Reading side-chain changes in a nanobody against ribosomal protein bS18

The target is small ribosomal subunit protein bS18 from Alphaproteobacteria: MPKSLVFRKKSDPIEGKLIDYKNLELLKAYLTPRGKILPSRITGVTPKNQRRLATAIKRARYLGLLPYVRNNK

The starting nanobody is: QVQLQESGGGLVQPGGSLRLSCAASGFLENYALLRWYRQAPGEEREFVAFINTETGGKNYADSVKGRFTISRDNGKNTLYLQMNSLKPEDTAVYFCVAVDWSGRNSWGQGTQVTVSS

Computed backbone of the complex, before any changes:
Amino acid sequence: MPKSLVFRKKSDPIEGKLIDYKNLELLKAYLTPRGKILPSRITGVTPKNQRRLATAIKRARYLGLLPYVRNNK
Amino acid sequence: QVQLQESGGGLVQPGGSLRLSCAASGFLENYALLRWYRQAPGEEREFVAFINTETGGKNYADSVKGRFTISRDNGKNTLYLQMNSLKPEDTAVYFCVAVDWSGRNSWGQGTQVTVSS
Repeated sequence: MPKSLVFRKKSDPIEGKLIDYKNLELLKAYLTPRGKILPSRITGVTPKNQRRLATAIKRARYLGLLPYVRNNK
Repeated sequence: QVQLQESGGGLVQPGGSLRLSCAASGFLENYALLRWYRQAPGEEREFVAFINTETGGKNYADSVKGRFTISRDNGKNTLYLQMNSLKPEDTAVYFCVAVDWSGRNSWGQGTQVTVSS
């Protein structure tokens, strides 16, 4: 199997999407239980789209829709 | 790496349903994400859906959202893809993928889904 296809547009789950910060089910798919954002090499999100995803998560946290990262453990 | 085997593919009419299964030789809970990809003849592989093993969060390609559902058995060794309202453009070989915490992928062999009248 070719190893190099992770960042192709058809492999990126959010390519071409408007990321809705209110779509919590979608955003939670990209988080650990502690709230950290999964690395793009795991999710297959391109580097540019990773920034868009992080912005949506930050907005959801600011508005109280998602918790901030829990580091007390 | 885990060994993955897809099943449940077949020939179905437009509007029909299929459920794909992906059986694993190891514990799928040891992986970060479980995914389905598909590949139509002459095209590149295309993301279909994934499930986050830790949070249960799910993500779908826009082309399948509302029609397909990704899920896991409570036994943790089988990944499913329920496909409803199938269309001819869903015709492809479907692959399951387990992504470990280092970002390495384990791929199944694929199962053919054909949607035609």

The site includes the target's loop residues Lys10, Ser11, Pro13 and Lys17, a helix-and-loop stretch from Lys28 to Pro33, and a patch formed by Leu38, Arg41, Ile42 and Thr43. All structures and binding changes here are computed predictions, unconfirmed by measurement.

Each design changes the template, meaning the best nanobody so far, and is compared with it. Residues belong to the nanobody unless marked as the target's, and numbering is sequential, without an antibody scheme.

Q: If I introduce Phe50→Trp, Thr55→Phe and Asn59→Trp in CDR2, with Val99→Phe in CDR3, does predicted binding go down?

A: Yes, it drops sharply. In the template, Phe50 rests on target Pro13, Ala29 and Tyr30, Thr55 and Asn59 make hydrogen bonds, and Val99 touches target Ile42. The variant has no reliable pose; enlarging all four may overcrowd the interface.

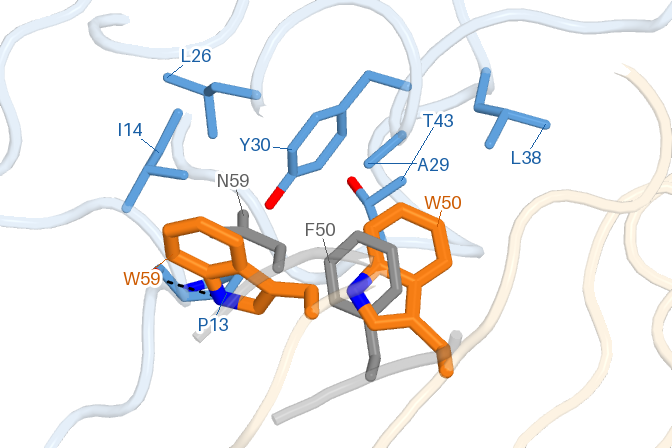
Asn59→Trp and Phe50→Trp near target Pro13, Ala29 and Tyr30, with old side chains gray, new ones orange and target residues blue. Here and below, any dashes link polar atoms that lie close in one sampled model; the description keeps to bonds found in a majority of the models.

Q: Would Gly57→Thr in CDR2 with Ser102→Ile in CDR3 likely compromise the nanobody's hold?

A: Yes, the predicted hold weakens. Gly57 grazes target Glu25 and Ala29, while the Ser102 backbone hydrogen-bonds to target Arg41. The variant cannot be placed confidently, and either branched replacement could be responsible.

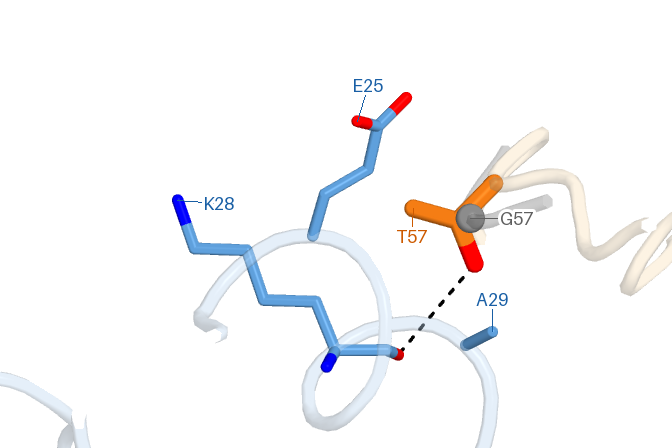
Gly57→Thr beside target Glu25, Lys28 and Ala29.

Q: Should Gly103→Leu in CDR3 be considered a downgrade?

A: Yes, a large predicted downgrade. Gly103 lies just within reach of target Arg41 and Ile42, and leucine leaves the pose uncertain. The loop may need glycine's small size or backbone freedom.

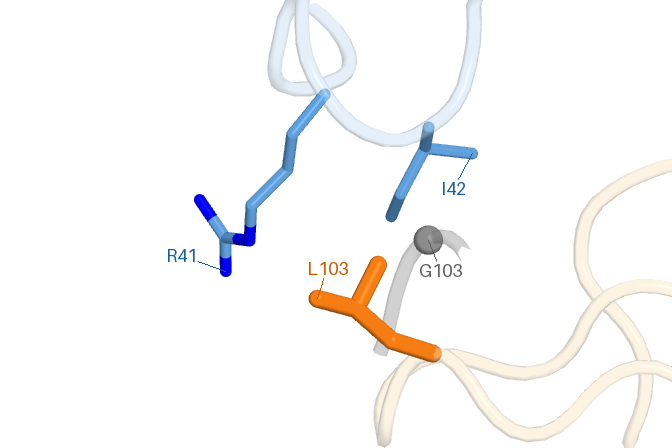
Gly103→Leu beside target Arg41 and Ile42.

Q: What happens to binding with Ser102→Thr?

A: It likely stays put. Both residues bond to target Arg41 through their backbone, which probably explains why an extra methyl matters little. The template stays.

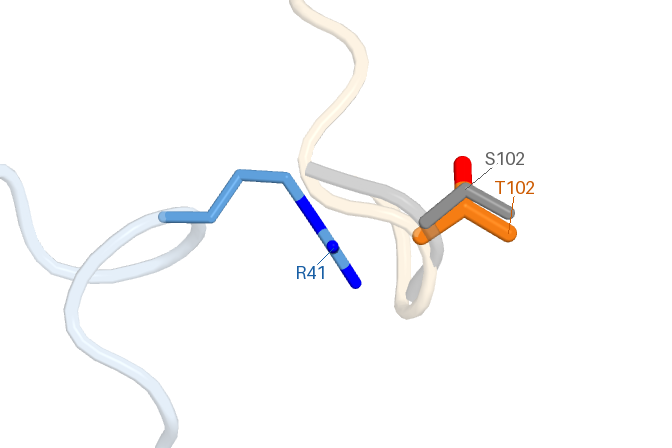
Ser102→Thr beside target Arg41.

Q: How does predicted affinity respond to Asn59→His with Val99→Asn?

A: It falls. Asn59 hydrogen-bonds to target Lys17 and Tyr30, and Val99 offers target Ile42 a nonpolar surface. No dependable pose emerges; the bulkier ring or the new polar amide could be at fault.

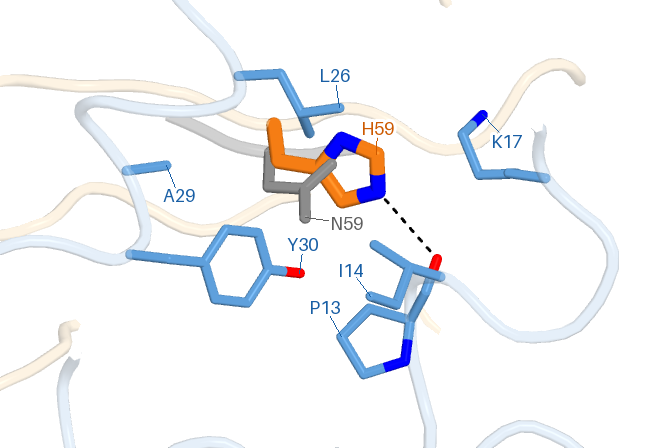
Asn59→His near target Lys17 and Tyr30.

Q: Does Glu54→Gly in CDR2 give better predicted affinity than the template has?

A: Yes, and this becomes the template. Glu54 presses on target Pro33, whereas glycine only brushes it. Thr55 also leaves that proline, and Trp101 gains contact with target Thr32. Removing a charged side chain from beside the nonpolar ring may let the loops settle better.

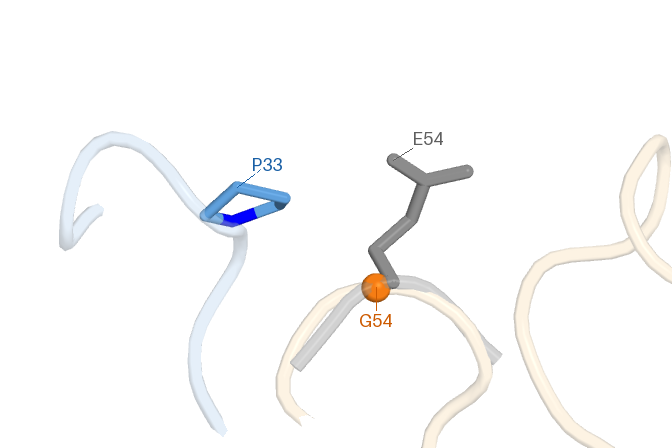
Glu54→Gly beside target Pro33.

Q: If I introduce Arg35→Gly in CDR1, with Thr55→Lys, Gly56→Thr and Lys58→Phe in CDR2, does predicted binding go down?

A: Yes, steeply. Arg35's hydrogen bonds to the backbone of target Ile42 and Thr43 vanish, as does Thr55's to that of target Lys28. Phe58 gains contact with target Glu25, but Phe50 loses target Ala29 and Tyr30. No single change can be blamed.

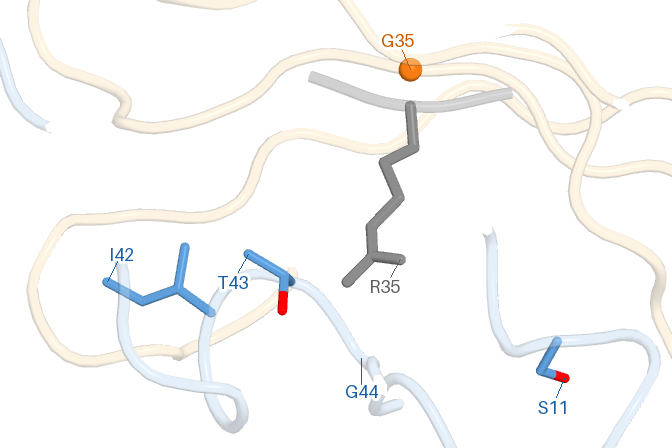
Arg35→Gly near target Ser11, Ile42 and Thr43.

Q: Would Asn52→Thr, Thr53→Val and Gly57→Ser in CDR2, with Asn105→Arg in CDR3, likely compromise the hold?

A: Unlikely; it probably stays the same, and the template is kept. Thr52 loses asparagine's hydrogen bonds to the backbone of target Ala29 and Leu31. Arg105 reaches the backbone of target Arg41 and Ile42, where asparagine made no lasting contact. Ser57 rests on target Ala29, and position 53 stays clear. Gains and losses may cancel.

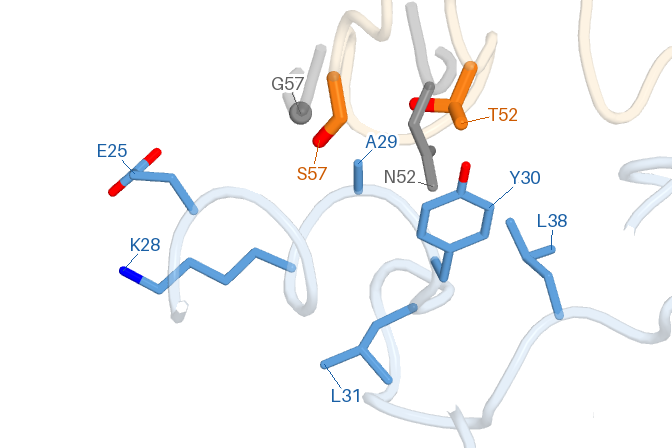
Asn52→Thr and Gly57→Ser near target Ala29 and Leu31.

Q: Should Ala32→Trp in CDR1 with Gly57→Val count as a downgrade?

A: Yes, a severe one in the prediction. Ala32 skims target Ile42, and Gly57 skims target Glu25 and Ala29. The variant finds no convincing pose, perhaps because tryptophan is too large or valine constrains the loop.

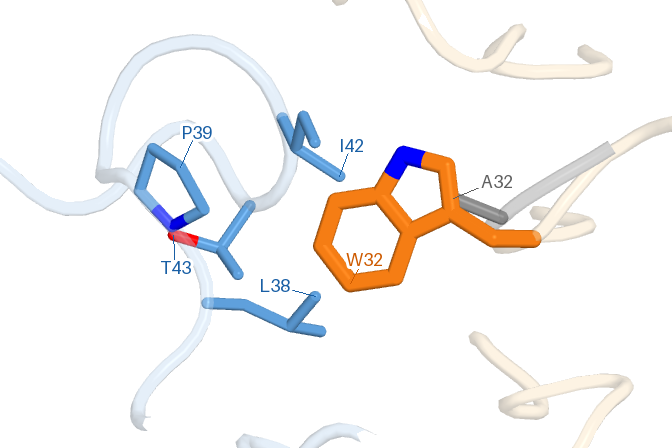
Ala32→Trp near target Leu38 and Ile42, with the variant laid onto the template's pose.

Q: What happens to binding with Asn52→Thr and Ser102→Glu?

A: It likely goes down. Glu102 keeps the backbone bond to target Arg41, but Thr52 again loses the bonds to target Ala29 and Leu31. This time there is no Arg105 that might compensate, although glutamate may also contribute.

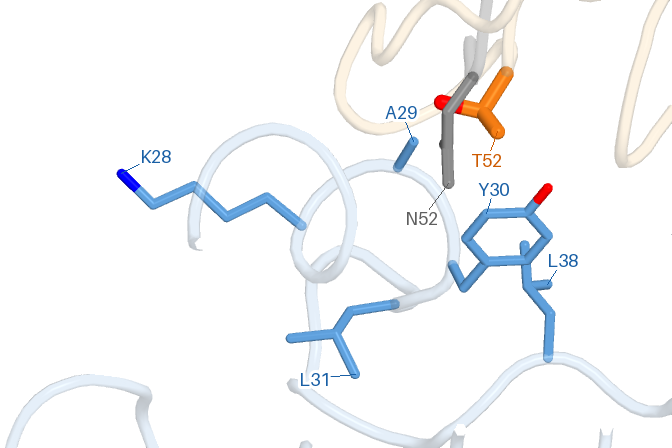
Asn52→Thr near target Ala29, Leu31 and Leu38.

Q: How does predicted affinity respond to Gly54→Asp with Asp100→Ser in CDR3?

A: It falls a long way. Asp54 puts an acidic side chain back against target Pro33, and Trp101 loses target Thr32, reversing the gain seen with glycine. Position 100 hardly reaches target Ile42 either way, so Asp54 is the likelier cause.

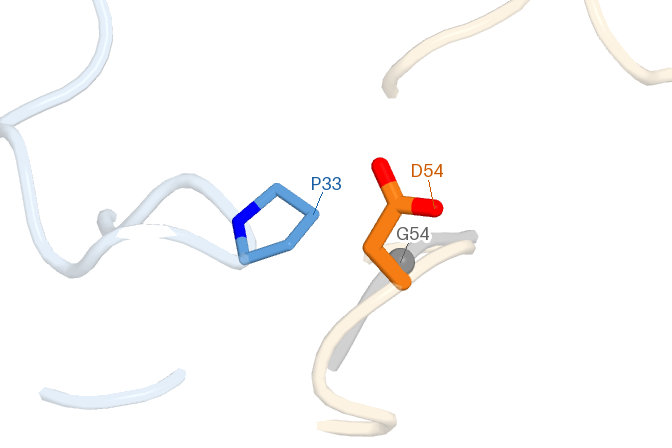
Gly54→Asp beside target Pro33.

Q: Does Leu33→Asn in CDR1 with Phe50→Met give better predicted affinity?

A: No, about equal, so the template stays. Asn33 trades leucine's packing on target Ile42 and Thr43 for a hydrogen bond to the Ile42 backbone. Met50 keeps target Tyr30 but loses target Pro13 and Ala29. New hydrogen bonds, including ones from Tyr37 and Asn52, may offset the lost packing.

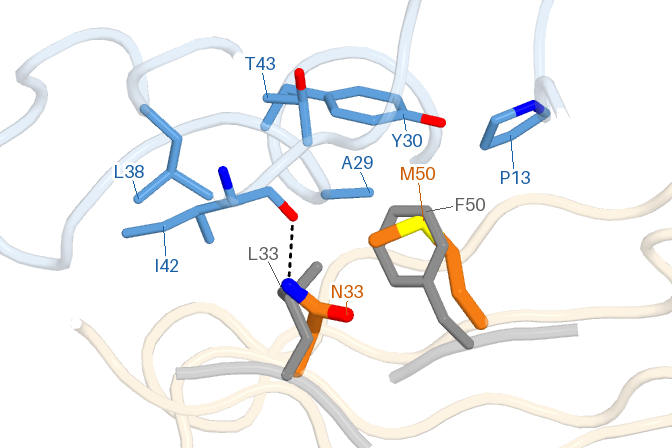
Phe50→Met and Leu33→Asn near target Tyr30 and Ile42.

Q: If I introduce Leu33→Val and Thr55→Ile, does predicted binding go down?

A: Yes, it drops. The shorter Val33 keeps target Ile42 but loses Thr43. Ile55 gives up a hydrogen bond to the target Lys28 backbone and instead lies against target Lys28, Leu31, Thr32 and Pro33. Broader contact does not guarantee a better design.

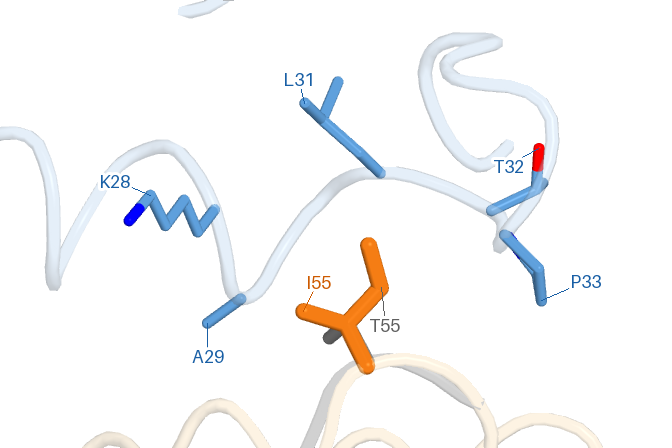
Thr55→Ile near target Lys28, Leu31, Thr32 and Pro33.

Q: Would Asn30→Asp in CDR1, with Thr53→Val, Gly54→Glu and Ser102→Arg, likely compromise the hold?

A: Yes, it is expected to loosen. Positions 30 and 53 remain away from the target, and Arg102 keeps the backbone bond to target Arg41. Glu54 returns to target Pro33, undoing an earlier improvement, which makes it the main suspect.

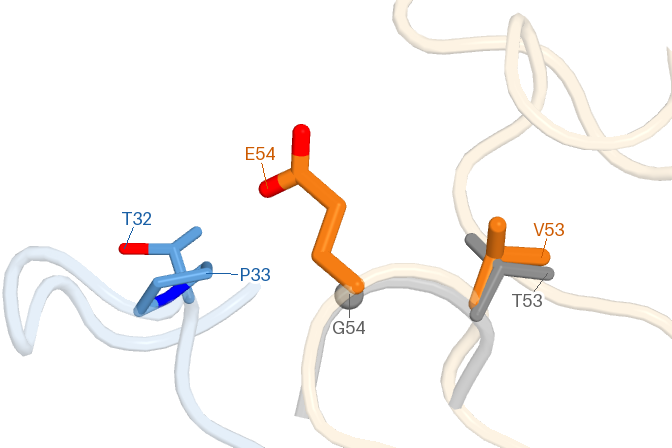
Gly54→Glu and Thr53→Val near target Thr32 and Pro33.

Q: Should Asn52→Gln with Asn105→Arg be considered a downgrade?

A: No, it is a predicted upgrade and the new template. Glutamine retains an amide, preserving the bonds to the backbone of target Ala29 and Leu31, and reaches target Leu38. Arg105 adds bonds to the backbone of target Arg41 and Ile42, while Trp101 gains packing on Ile42. Holding both backbone sites plausibly outweighs Thr55's lost bond to target Lys28.

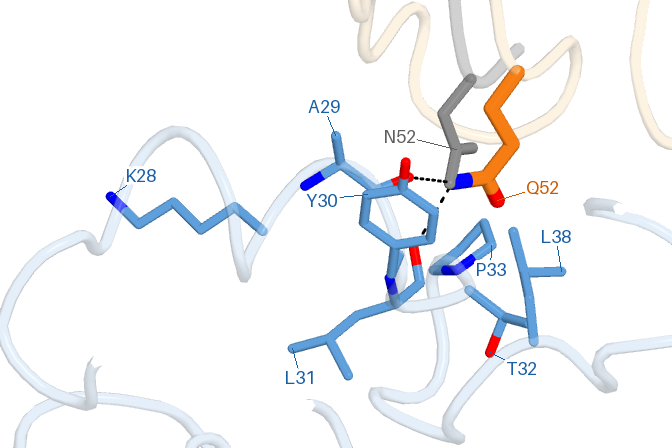
Asn52→Gln near target Ala29, Leu31 and Leu38.

Q: What happens to binding with Asp100→Ser alone?

A: It likely holds steady, and the template is unchanged. Both residues have only marginal contact with target Ile42. Although the template now differs, this supports Asp54 as the cause of the earlier paired loss.

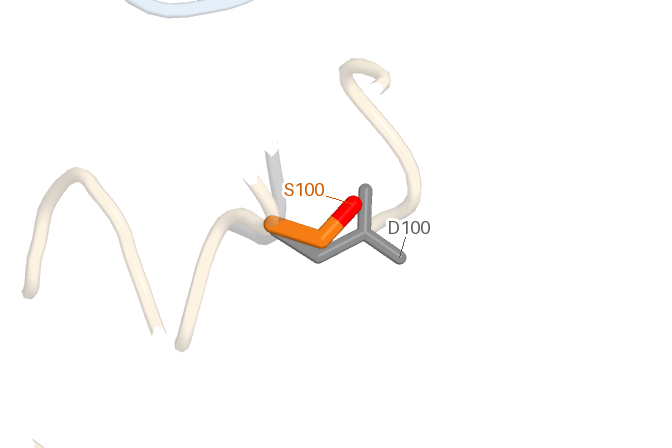
Asp100→Ser, with no target residue close enough to be drawn.

Q: How does predicted affinity respond to Phe50→Val, Gly54→Val, Thr55→Tyr and Asn59→Asp?

A: It falls. Val50 loses most of phenylalanine's packing, Val54 leans on target Pro33, and Tyr55 shifts from target Thr32 and Pro33 to Lys28 and Leu31. Asp59 keeps a bond to target Tyr30 and forms a salt bridge with target Lys17, apparently too little compensation.

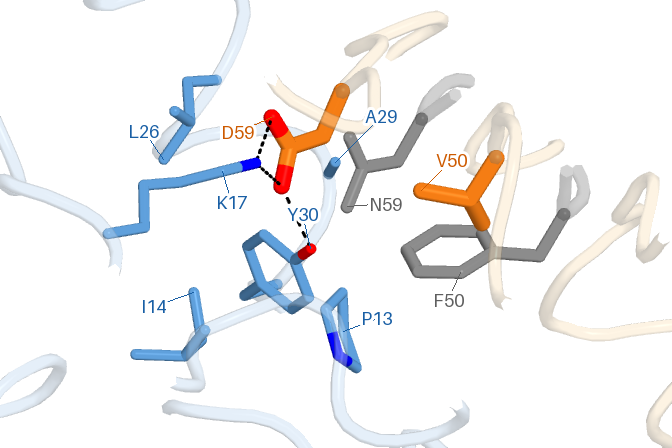
Asn59→Asp and Phe50→Val near target Lys17, Ala29 and Tyr30.

Q: Do Ala32→Pro, Arg35→Ser, Gln52→Asn and Gly57→Arg together give better predicted affinity?

A: Yes, and all four enter the template. Pro32 keeps contact with target Ile42, and Asn52 keeps both backbone bonds. Ser35 gives up arginine's bonds to the backbone of target Ser11 and Thr43, but Tyr37 now bonds to Ser11 and Trp101 to target Arg41. Arg57 lies against target Ala29 and Lys28, despite sharing lysine's positive charge. The added contacts may explain the gain, but no one change earns the credit.

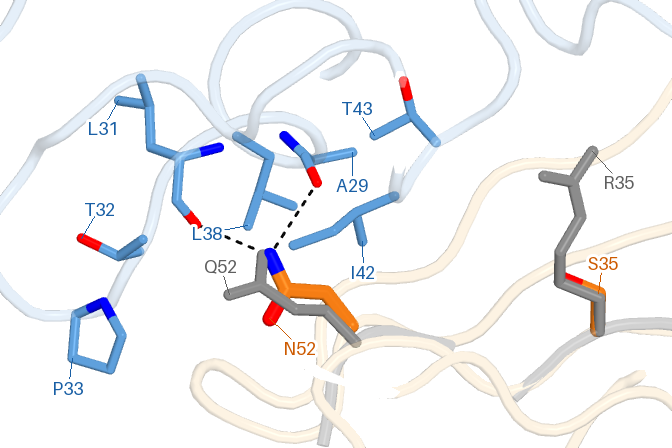
Gln52→Asn and Arg35→Ser near target Ala29, Leu31 and Thr43.

Q: If I introduce Leu33→Val and Asn52→Ser, does predicted binding go down?

A: Yes, it declines. Val33 still touches target Ile42, but Ser52 loses the bonds to target Ala29 and Leu31, and Phe50 loses Ala29 too. Serine seems too short, though valine may share the blame.

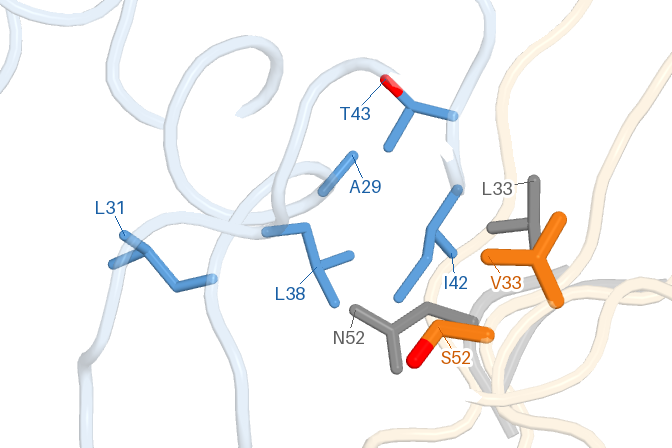
Leu33→Val and Asn52→Ser near target Ile42, Ala29 and Leu31.

The best design overall carries Ala32→Pro, Arg35→Ser, Glu54→Gly, Gly57→Arg and Asn105→Arg, with position 52 back at asparagine. It is predicted to bind far better than the start, with a confidently modelled interface.

Its sequence is: QVQLQESGGGLVQPGGSLRLSCAASGFLENYPLLSWYRQAPGEEREFVAFINTGTGRKNYADSVKGRFTISRDNGKNTLYLQMNSLKPEDTAVYFCVAVDWSGRRSWGQGTQVTVSS

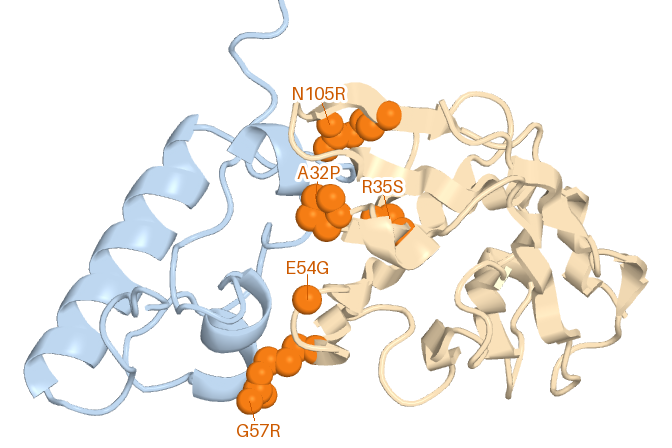
The final complex, with the target pale blue, the nanobody pale orange and side chains that differ from the start as orange spheres.

What does this target want? The predictions favor side chains that reach its exposed backbone: an amide at position 52 for target Ala29 and Leu31, and probably arginine at 105 for target Arg41 and Ile42. They favor glycine at 54, beside target Pro33, and at 103.

Around these, the favored design packs Phe50 on target Pro13, Ala29 and Tyr30, and bonds Asn59 to Tyr30. Pro32, Leu33, Val99 and Trp101 provide nonpolar contact with target Ile42. Framework residues Tyr37 and Phe47 meet the target loop around Ser11, while Glu43 and Asp62 pair with target Lys10 and Lys17; none of these framework positions is varied here.

The predictions disfavor leucine at 103 and acidic residues at 54. With less certainty, because the changes come in groups, they also disfavor short side chains at 52, valine at 33 or 50, tryptophan at 32, larger replacements for Thr55, and threonine or valine at 57, where unbranched serine and arginine are accommodated.